The target is a GCN5-related N-acetyl-transferase family protein from Sphingobium: MDELQNVRDNEGEGRYELEGEGGTAIATYDRRDGALVFTHTQVPKALEGQGIASRLIAGALADVREKGLKVVPLCGFVAGYLDRHPEDQDLLALDAPG

The starting binder is a nanobody: QVQLQESGGGLVQAGGSLRLSCAASGGTSSLKVMAWFRQAPGKAREFAAGILIRYDFADYEDSVKGRFTISRDNAKNTMYLQMNSLKPEDTAVYYCAAGTELRIRALKHESYYKYWGKGTQVTVSS

A model of the two together, with the target as the first chain:
């Protein structure tokens, strides 16, 4: 019963979603070759203070890893999560081959 | 230890372009981030642009977005700043900085950079 099991990839909208009481937290991304560019994260006010942003990003990164993708963290929530979780920094997209 | 050498500064007319270079030498394998800071006359030194080494991530100060592009040649351990559409307000000494910790949210913070170059003057005339 993993706390990450409810994070889902809404591919049609280009976002990961985590539903809570009073709304849905979302992490929006654009697709690129082999990577997801995370551009925006929104947590409903009713869900603030519950660690829902961290759970959303943890679940999204787990899914990215399972799919063999990389991350470009343009969103401050994703960037902050990666700073606090060095074990996930291997997911950062590499710079272009020279 | 790590040594940083800036080059490419100079005098340019408004609307013109310059490309700055920062060559890193010494124990460069420990470097995780590099950045450009600038100090205009009479002002505090401020972040201009920063980049993660080996990763596809760069960040910019708002006033330079769309005009400046930071890049890196990993084989040469050299960082570049392409500065286009230059304005008199861009006149400053530009400093290369490098750090050994990968902290994406700290990229804009001067205190997280361990190594500094001596700076190169950029002067934009109207």
């Amino acid at each position: 019963m993993d706390e990450l099991q409810n994070v889902r990839d809404n591919e049609g909208e280009g976002r990961y979603e985590l539903e809570g009481e009073g709304g849905t937290a979302i992490a929006t991304y654009d697709r690129r070759d082999g990577a997801l560019v995370f551009t925006h994260t929104q947590v409903p006010k009713a869900l603030e203070g519950q660690g829902i942003a961290s759970r959303l990003i943890a679940g999204a990164l787990a899914d990215v890893r399972e799919k063999g993708l990389k991350v470009v963290p343009l969103c401050g929530f994703v960037a902050g999560y990666l700073d606090r979780h060095p074990e996930d920094q291997d997911l950062l997209a590499l710079d272009a081959p020279g | 230890q790590v040594q940083l050498q800036e080059s490419g500064g100079g005098l340019v007319q408004a609307g013109g372009s310059l490309r700055l270079s920062c060559a890193a030498s010494g124990g460069t394998s420990s470097l995780k981030v590099m950045a450009w800071f600038r100090q205009a006359p009479g002002k505090a030194r401020e972040f201009a642009a920063g980049i993660l080494i080996r990763y596809d991530f760069a960040d910019y100060e708002d006033s330079v977005k769309g005009r400046f592009t930071i890049s890196r040649d990993n084989a040469k351990n050299t960082m570049y700043l392409q500065m286009n559409s230059l304005k008199p307000e861009d006149t400053a000494v530009y400093y290369c900085a490098a750090g050994t910790e990968l902290r994406i949210r700290a990229l804009k913070h001067e205190s997280y950079y361990k190594y500094w170059g001596k700076g190169t003057q950029v002067t934009v005339s109207s």

Numbering is sequential along each chain and follows no antibody scheme. Target residues are always marked as such, and all others are the binder's. Every structure and outcome here is computed, with no experimental confirmation.

The site spans a helix bearing target G76, A79, G80, L82 and D83, the preceding target V72, P73 and L74, and the target's tail from L92 onward. In CDR2, Y55 rests on target L92 and L94, and F57 on target P73 and L74. The backbones of R54 and D56 hydrogen-bond to the tail, and D56 forms a salt bridge with target R32. In CDR3, I104 and R105 lie against the helix.

## Variant 1

Does R54N+D56V reduce how well the binder holds onto the target?

Prediction: No, the hold is about the same, and the starting design stays. Both positions keep their backbone hydrogen bonds, which need no particular side chain. V56 gives up the salt bridge but touches target V72 and D95 as well as A93, while framework N74 loses a hydrogen bond to target D95. The new packing may offset these polar losses.

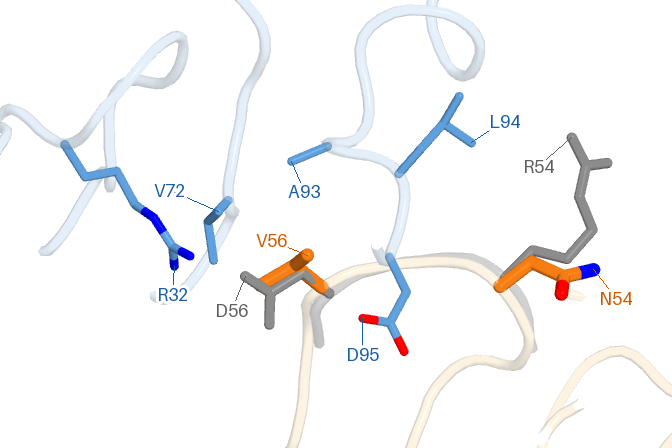
D56V and R54N near target R32, V72, A93 and D95, with old side chains gray, new ones orange and target residues blue. These views use one predicted model apiece and draw its polar contacts as dashes; the text counts only contacts that most of the models share.

## Variant 2

Could L102M+R105S weaken the interaction with the target?

Prediction: Yes, it likely weakens it greatly, and no reliable pose emerges. L102 only grazes the target, whereas R105 lies along target G76, A79 and G80 and hydrogen-bonds to the backbone of target G76. Serine may be too short to cover that surface, though L102M could also contribute.

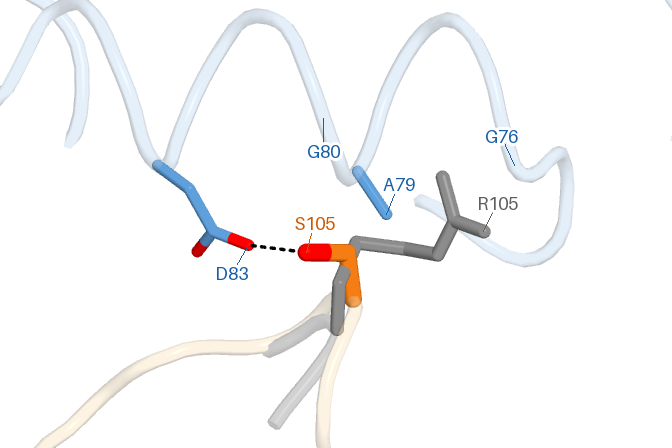
R105S beside target G76, A79, G80 and D83.

## Variant 3

Where does D56Y+R105L land relative to the best design so far?

Prediction: Above it, and both substitutions carry forward. Y56 trades the salt bridge for contact with target V72, keeping its packing and backbone bond with target A93. L105 lets go of target G76 but still covers target A79 and G80, its backbone still bonded to target D83. N74 loses its bond to target D95. Nonpolar surfaces plausibly suit these patches better than charges do, but neither substitution is tested alone.

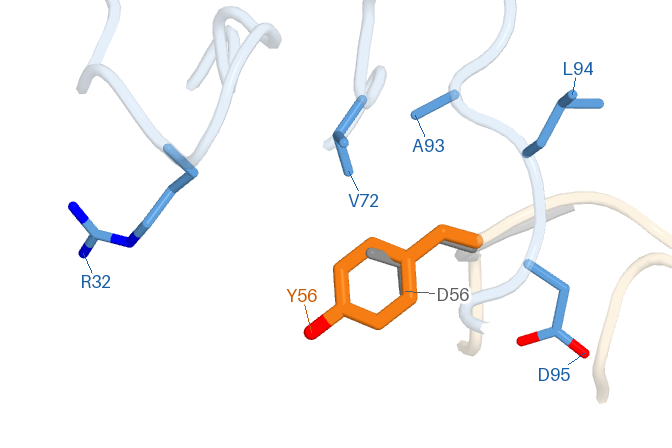
D56Y among target R32, V72, A93 and D95.

## Variant 4

Does I104Y+L105F loosen the binder's hold?

Prediction: Yes, the expected hold is far weaker, with no dependable placement of the binder. Before the change, I104 fits against target A79 and L82, and the backbones of both I104 and L105 bond to target D83. Aromatic rings may be too bulky for so close an approach to the helix.

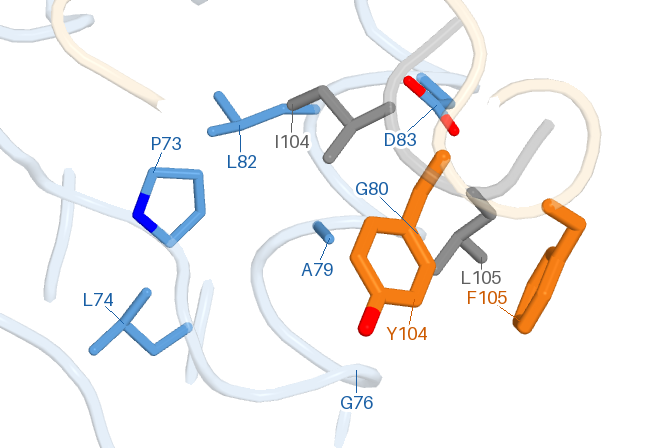
I104Y and L105F laid onto the earlier pose, near target A79, G80, L82 and D83.

## Variant 5

Could R54K+Y56W+F57E weaken the interaction?

Prediction: Yes, probably severely, and the modelled complex is uncertain. F57E puts a charge where a ring meets nonpolar target P73 and L74, and burying an unpaired charge is costly. That is a reasonable suspect, although the larger W56 or the change at 54 may share the blame.

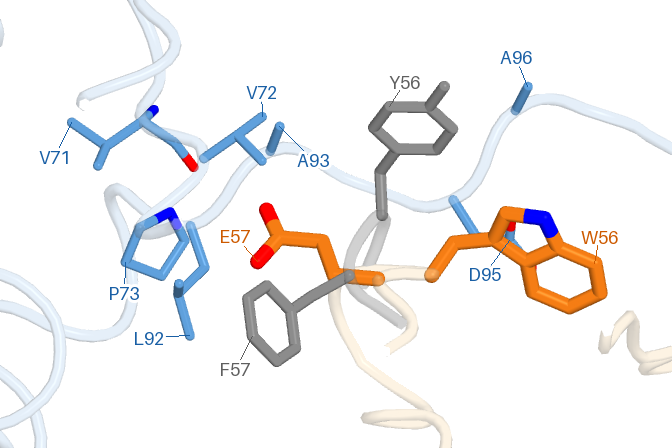
F57E and Y56W overlaid on the earlier pose, by target V72, P73 and A93.

## Variant 6

Where does R54N+I104Y stand against the best design so far?

Prediction: Far below it, without a trustworthy pose. N54 keeps the backbone bond to target D95 in variant 1, so suspicion falls on Y104. Its large ring may not fit where isoleucine meets target A79 and L82.

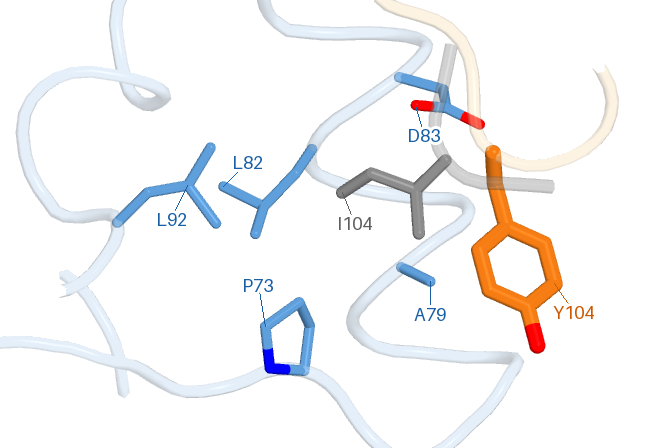
I104Y placed on the earlier pose, among target P73, A79, L82 and L92.

## Variant 7

Does Y55F+L102N reduce the binder's grip on the target?

Prediction: Yes, the computed grip falls sharply, and no clear binding arrangement remains. Y55 lies on target L92 and L94, and in the best design so far L102 also leans on target L92. Removing the tyrosine hydroxyl and making 102 polar both alter this patch, so their effects cannot be separated.

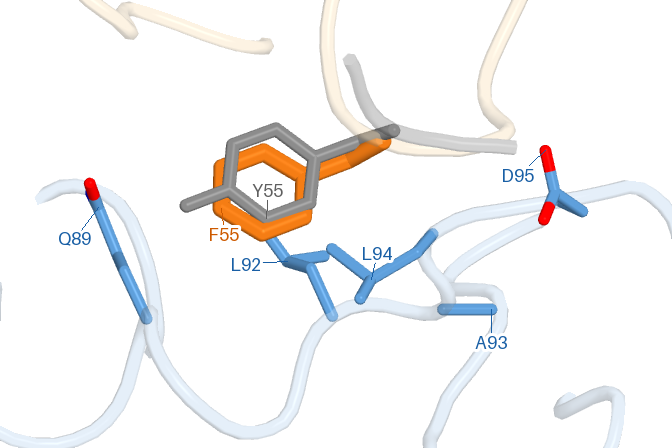
Y55F beside target Q89, L92 and L94.

## Variant 8

Could Y56R+F57L make the interaction weaker?

Prediction: Yes, it likely does. R56 gains a salt bridge with target D33 and a hydrogen bond to the backbone of target R32, but leaves target V72. L57 keeps target P73 and loses target L74. Elsewhere, L105 gains target G76 and L102 slips off target L92. The new polar contacts apparently do not repay the lost packing.

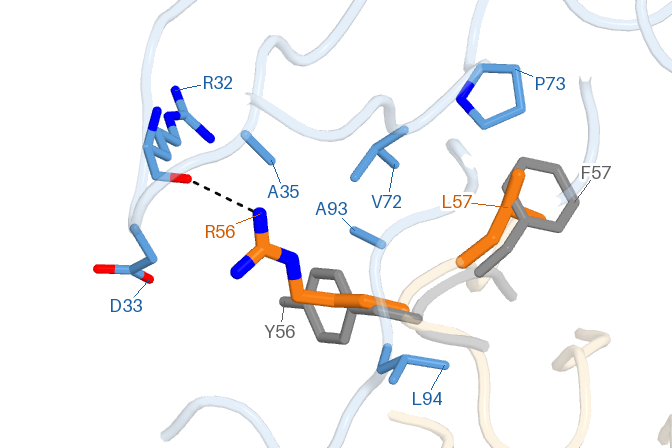
Y56R and F57L with target R32, D33, V72 and P73.

## Variant 9

Where does Y55T+L102P land relative to the best design so far?

Prediction: Far below it, with the binder's position unresolved. Threonine offers much less surface than tyrosine to target L92 and L94. Proline replaces another side chain touching target L92 and restricts the CDR3 backbone. Either change could be responsible.

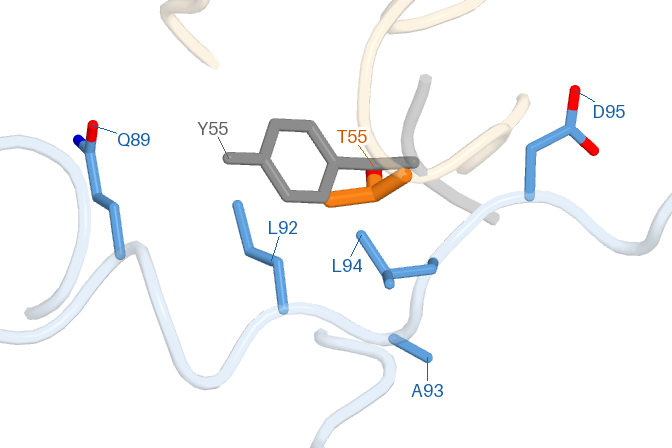
Y55T laid onto the earlier pose, near target L92 and L94.

## Variant 10

Does Y55F+R103H reduce how well the binder holds on?

Prediction: Yes, the expected hold is greatly reduced, and no credible pose appears. R103 only brushes target D83, and phenylalanine retains the ring that meets target L92 and L94, so the contacts do not explain this. Together with variant 7, it hints that the Y55 hydroxyl matters, though Y55F never appears alone.

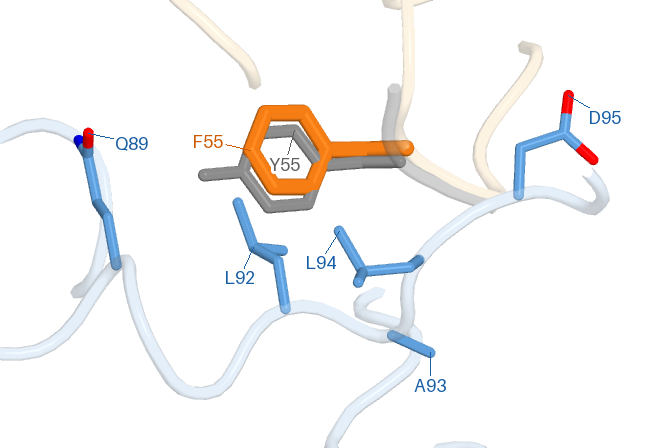
Y55F with target Q89, L92, L94 and D95.

## Variant 11

Could R54K+I104K weaken the interaction with the target?

Prediction: Yes, likely by a wide margin, leaving no reliable complex. R54K preserves the charge at a position that bonds through its backbone. I104K seems more disruptive, since it brings a charge to nonpolar target A79 and L82.

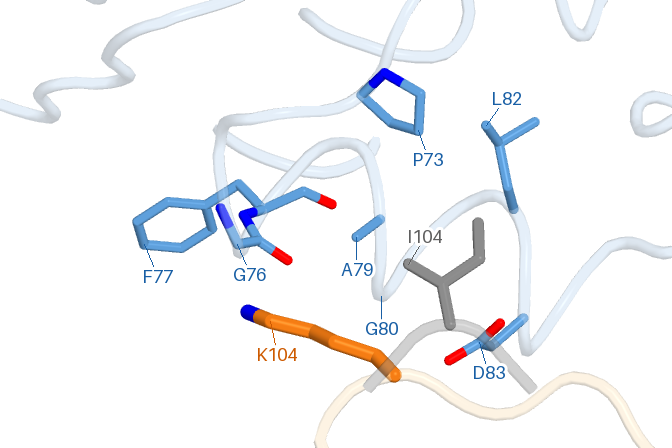
I104K overlaid on the earlier pose, near target A79, L82 and D83.

## Variant 12

How does I53T+R54N compare with the best design so far?

Prediction: It ranks higher, and both substitutions carry forward. Position 53 has no steady target contact before or after. N54 loses the backbone bond to target D95 and only skims target L94, and L102 comes away from target L92. Meanwhile Y56 gains packing against target D95, A96 and P97. The benefit may be indirect, with the tail settling around the tyrosine.

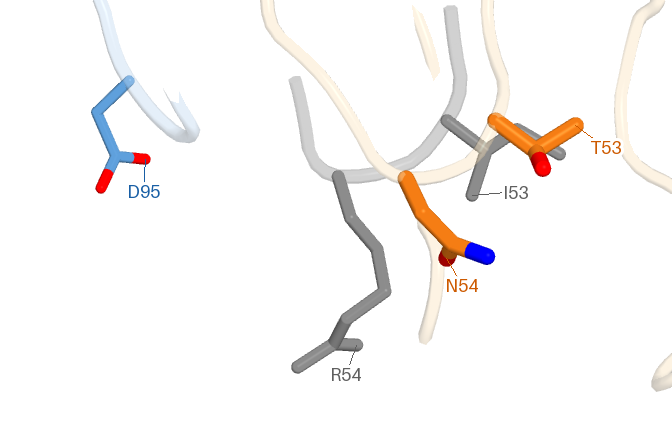
R54N and I53T near target D95.

## Variant 13

Does L52W+L102I+I104M loosen the hold on the target?

Prediction: Yes, the modelled hold is much weaker, with no convincing pose. L52 and L102 hardly reach the target, while I104 now nestles against target A79, L82 and L92. Flexible methionine may fill that space poorly, or tryptophan may crowd position 52; three simultaneous changes leave the cause open.

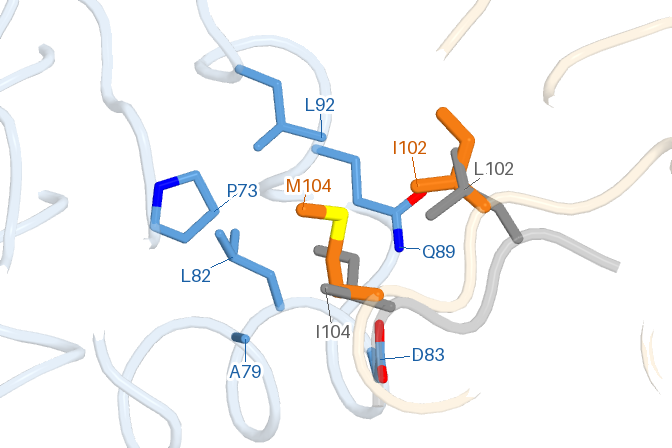
I104M and L102I among target A79, L82, Q89 and L92.

## Variant 14

Could K108P+S111D+Y112F weaken the interaction?

Prediction: Unlikely; it should strengthen it, and all three substitutions carry forward. None of these CDR3 positions steadily touches the target before or after, so contacts offer no explanation. Proline might stiffen the loop in a useful shape, but that is conjecture.

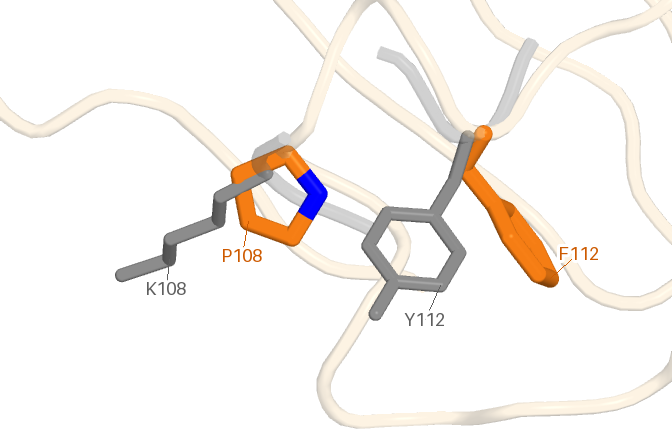
K108P and Y112F, with no target residue close enough to draw.

## Variant 15

Where does F57Y+I104V land relative to the best design so far?

Prediction: Far below it. Y57 keeps target P73 but loses target L74. V104 retains target A79 and the backbone bond to target D83 but, one carbon smaller, no longer reaches target L82 or L92. Both changes look conservative, yet each sheds nonpolar contact, which probably accounts for the drop.

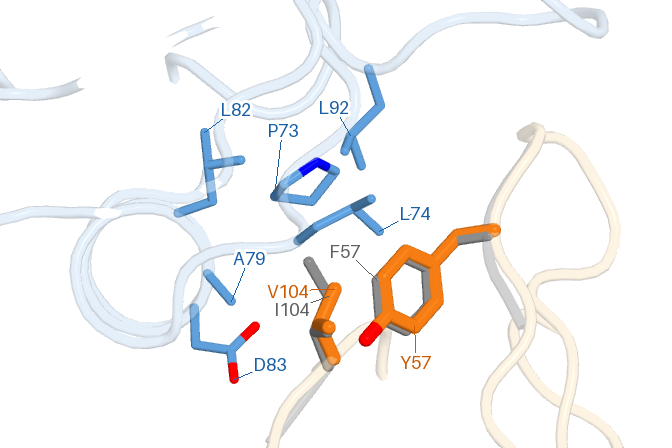
I104V and F57Y with target P73, L74, A79, L82 and L92.

## Variant 16

Does F57M+I104W reduce the binder's grip?

Prediction: Yes, the expected grip is far poorer, and the binder finds no settled position. Methionine removes the ring lying on target P73 and L74, while tryptophan may overfill the space between target A79, L82 and L92.

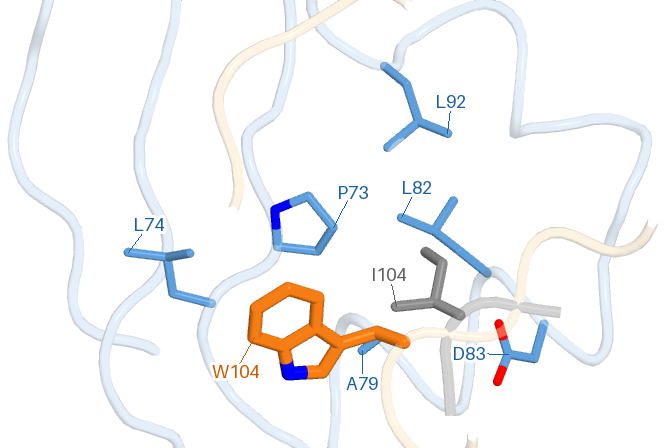
I104W among target P73, A79, L82 and L92.

## Variant 17

Could Y56T+L102Y make the interaction weaker?

Prediction: Yes, likely much weaker, with no dependable pose. Y56 spans target V72, A93, D95, A96 and P97, a surface threonine can hardly cover. A bulky Y102 near target D83 and Q89 may add to the problem.

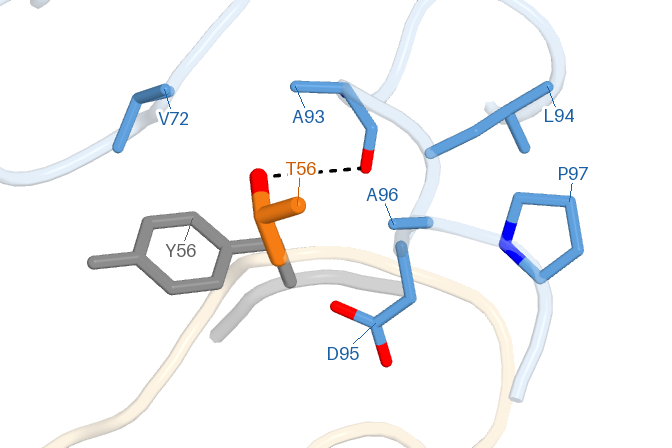
Y56T beside target V72, A93, D95, A96 and P97.

## Variant 18

Where does L102H+R103H stand against the best design so far?

Prediction: Far below it, and the complex is poorly defined. L102 and R103 make only glancing contact around target D83, too little to explain the loss. They may instead help shape the loop that presents I104 and L105.

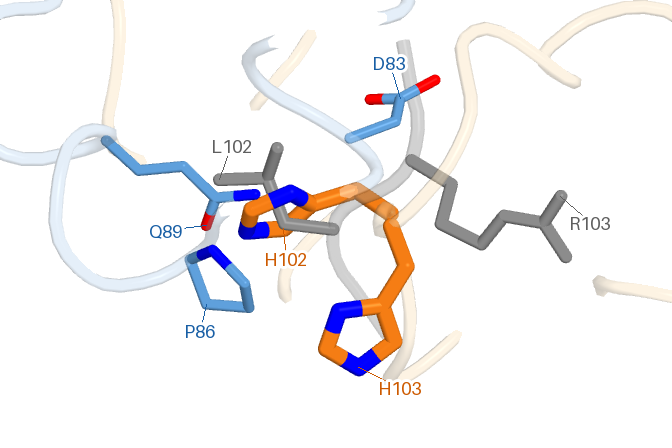
L102H and R103H laid onto the earlier pose, near target D83, P86 and Q89.

## Variant 19

Does Y56V+F57T+H109K reduce how well the binder holds onto the target?

Prediction: Yes, the computed hold is reduced. V56 loses target A96 and P97, T57 loses target L74, and position 109 still has no steady contact. N54 gains a backbone bond to target D95, L102 meets target L92, and I104 presses against target D83. These gains seem insufficient to replace the aromatic rings.

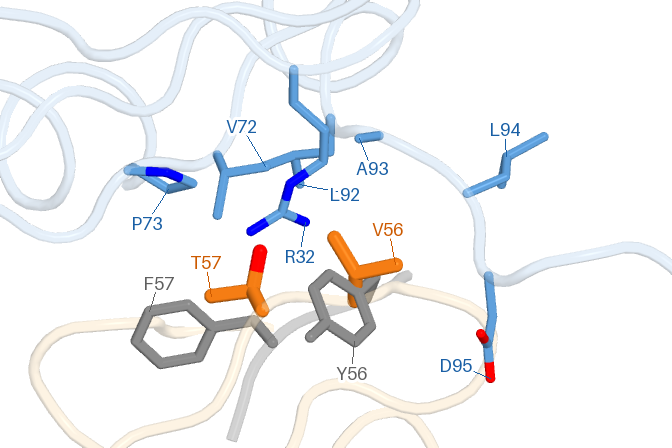
Y56V and F57T near target V72, P73, A93 and D95.

## The final design

The best design overall is variant 14, which carries I53T+R54N+D56Y+R105L+K108P+S111D+Y112F. It is predicted to be far better than the start, and its interface is modelled with confidence.

Its sequence is: QVQLQESGGGLVQAGGSLRLSCAASGGTSSLKVMAWFRQAPGKAREFAAGILTNYYFADYEDSVKGRFTISRDNAKNTMYLQMNSLKPEDTAVYYCAAGTELRILALPHEDFYKYWGKGTQVTVSS

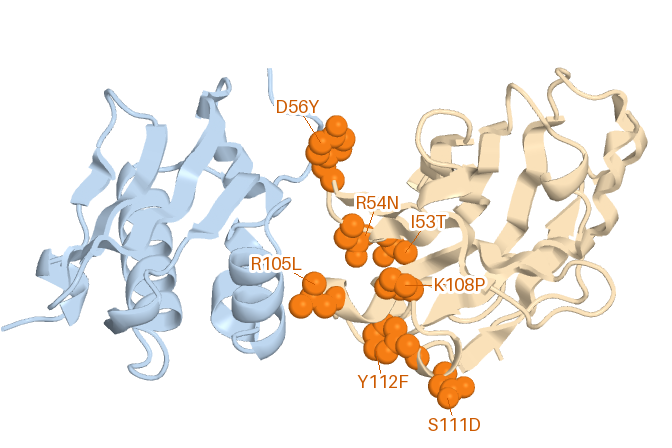
The whole final complex, with the target pale blue, the binder pale orange and side chains that differ from the start as orange spheres.

## What this target wants

The predictions favor a largely nonpolar interface carried by binder positions 55, 56, 57, 104 and 105, with backbone hydrogen bonds to target A93 and D83.

In CDR2 they favor aromatic side chains: tyrosine at 55 over target L92 and L94, tyrosine at 56 between target V72 and the tail, and phenylalanine at 57 over target P73 and L74. In CDR3 they favor medium-sized aliphatic ones: isoleucine at 104 against target A79, L82 and L92, and leucine at 105 over target A79 and G80. T53 with N54, and P108 with D111 and F112, are favored as groups despite making little or no contact.

They disfavor variants that shrink, enlarge or charge 104, replace Y55 or F57, or exchange the Y56 ring for a small or charged side chain. Every variant that alters L102 or R103 also fares much worse, so light contact does not make a position safe to change. Because the substitutions come in combinations, each single-position preference remains an inference.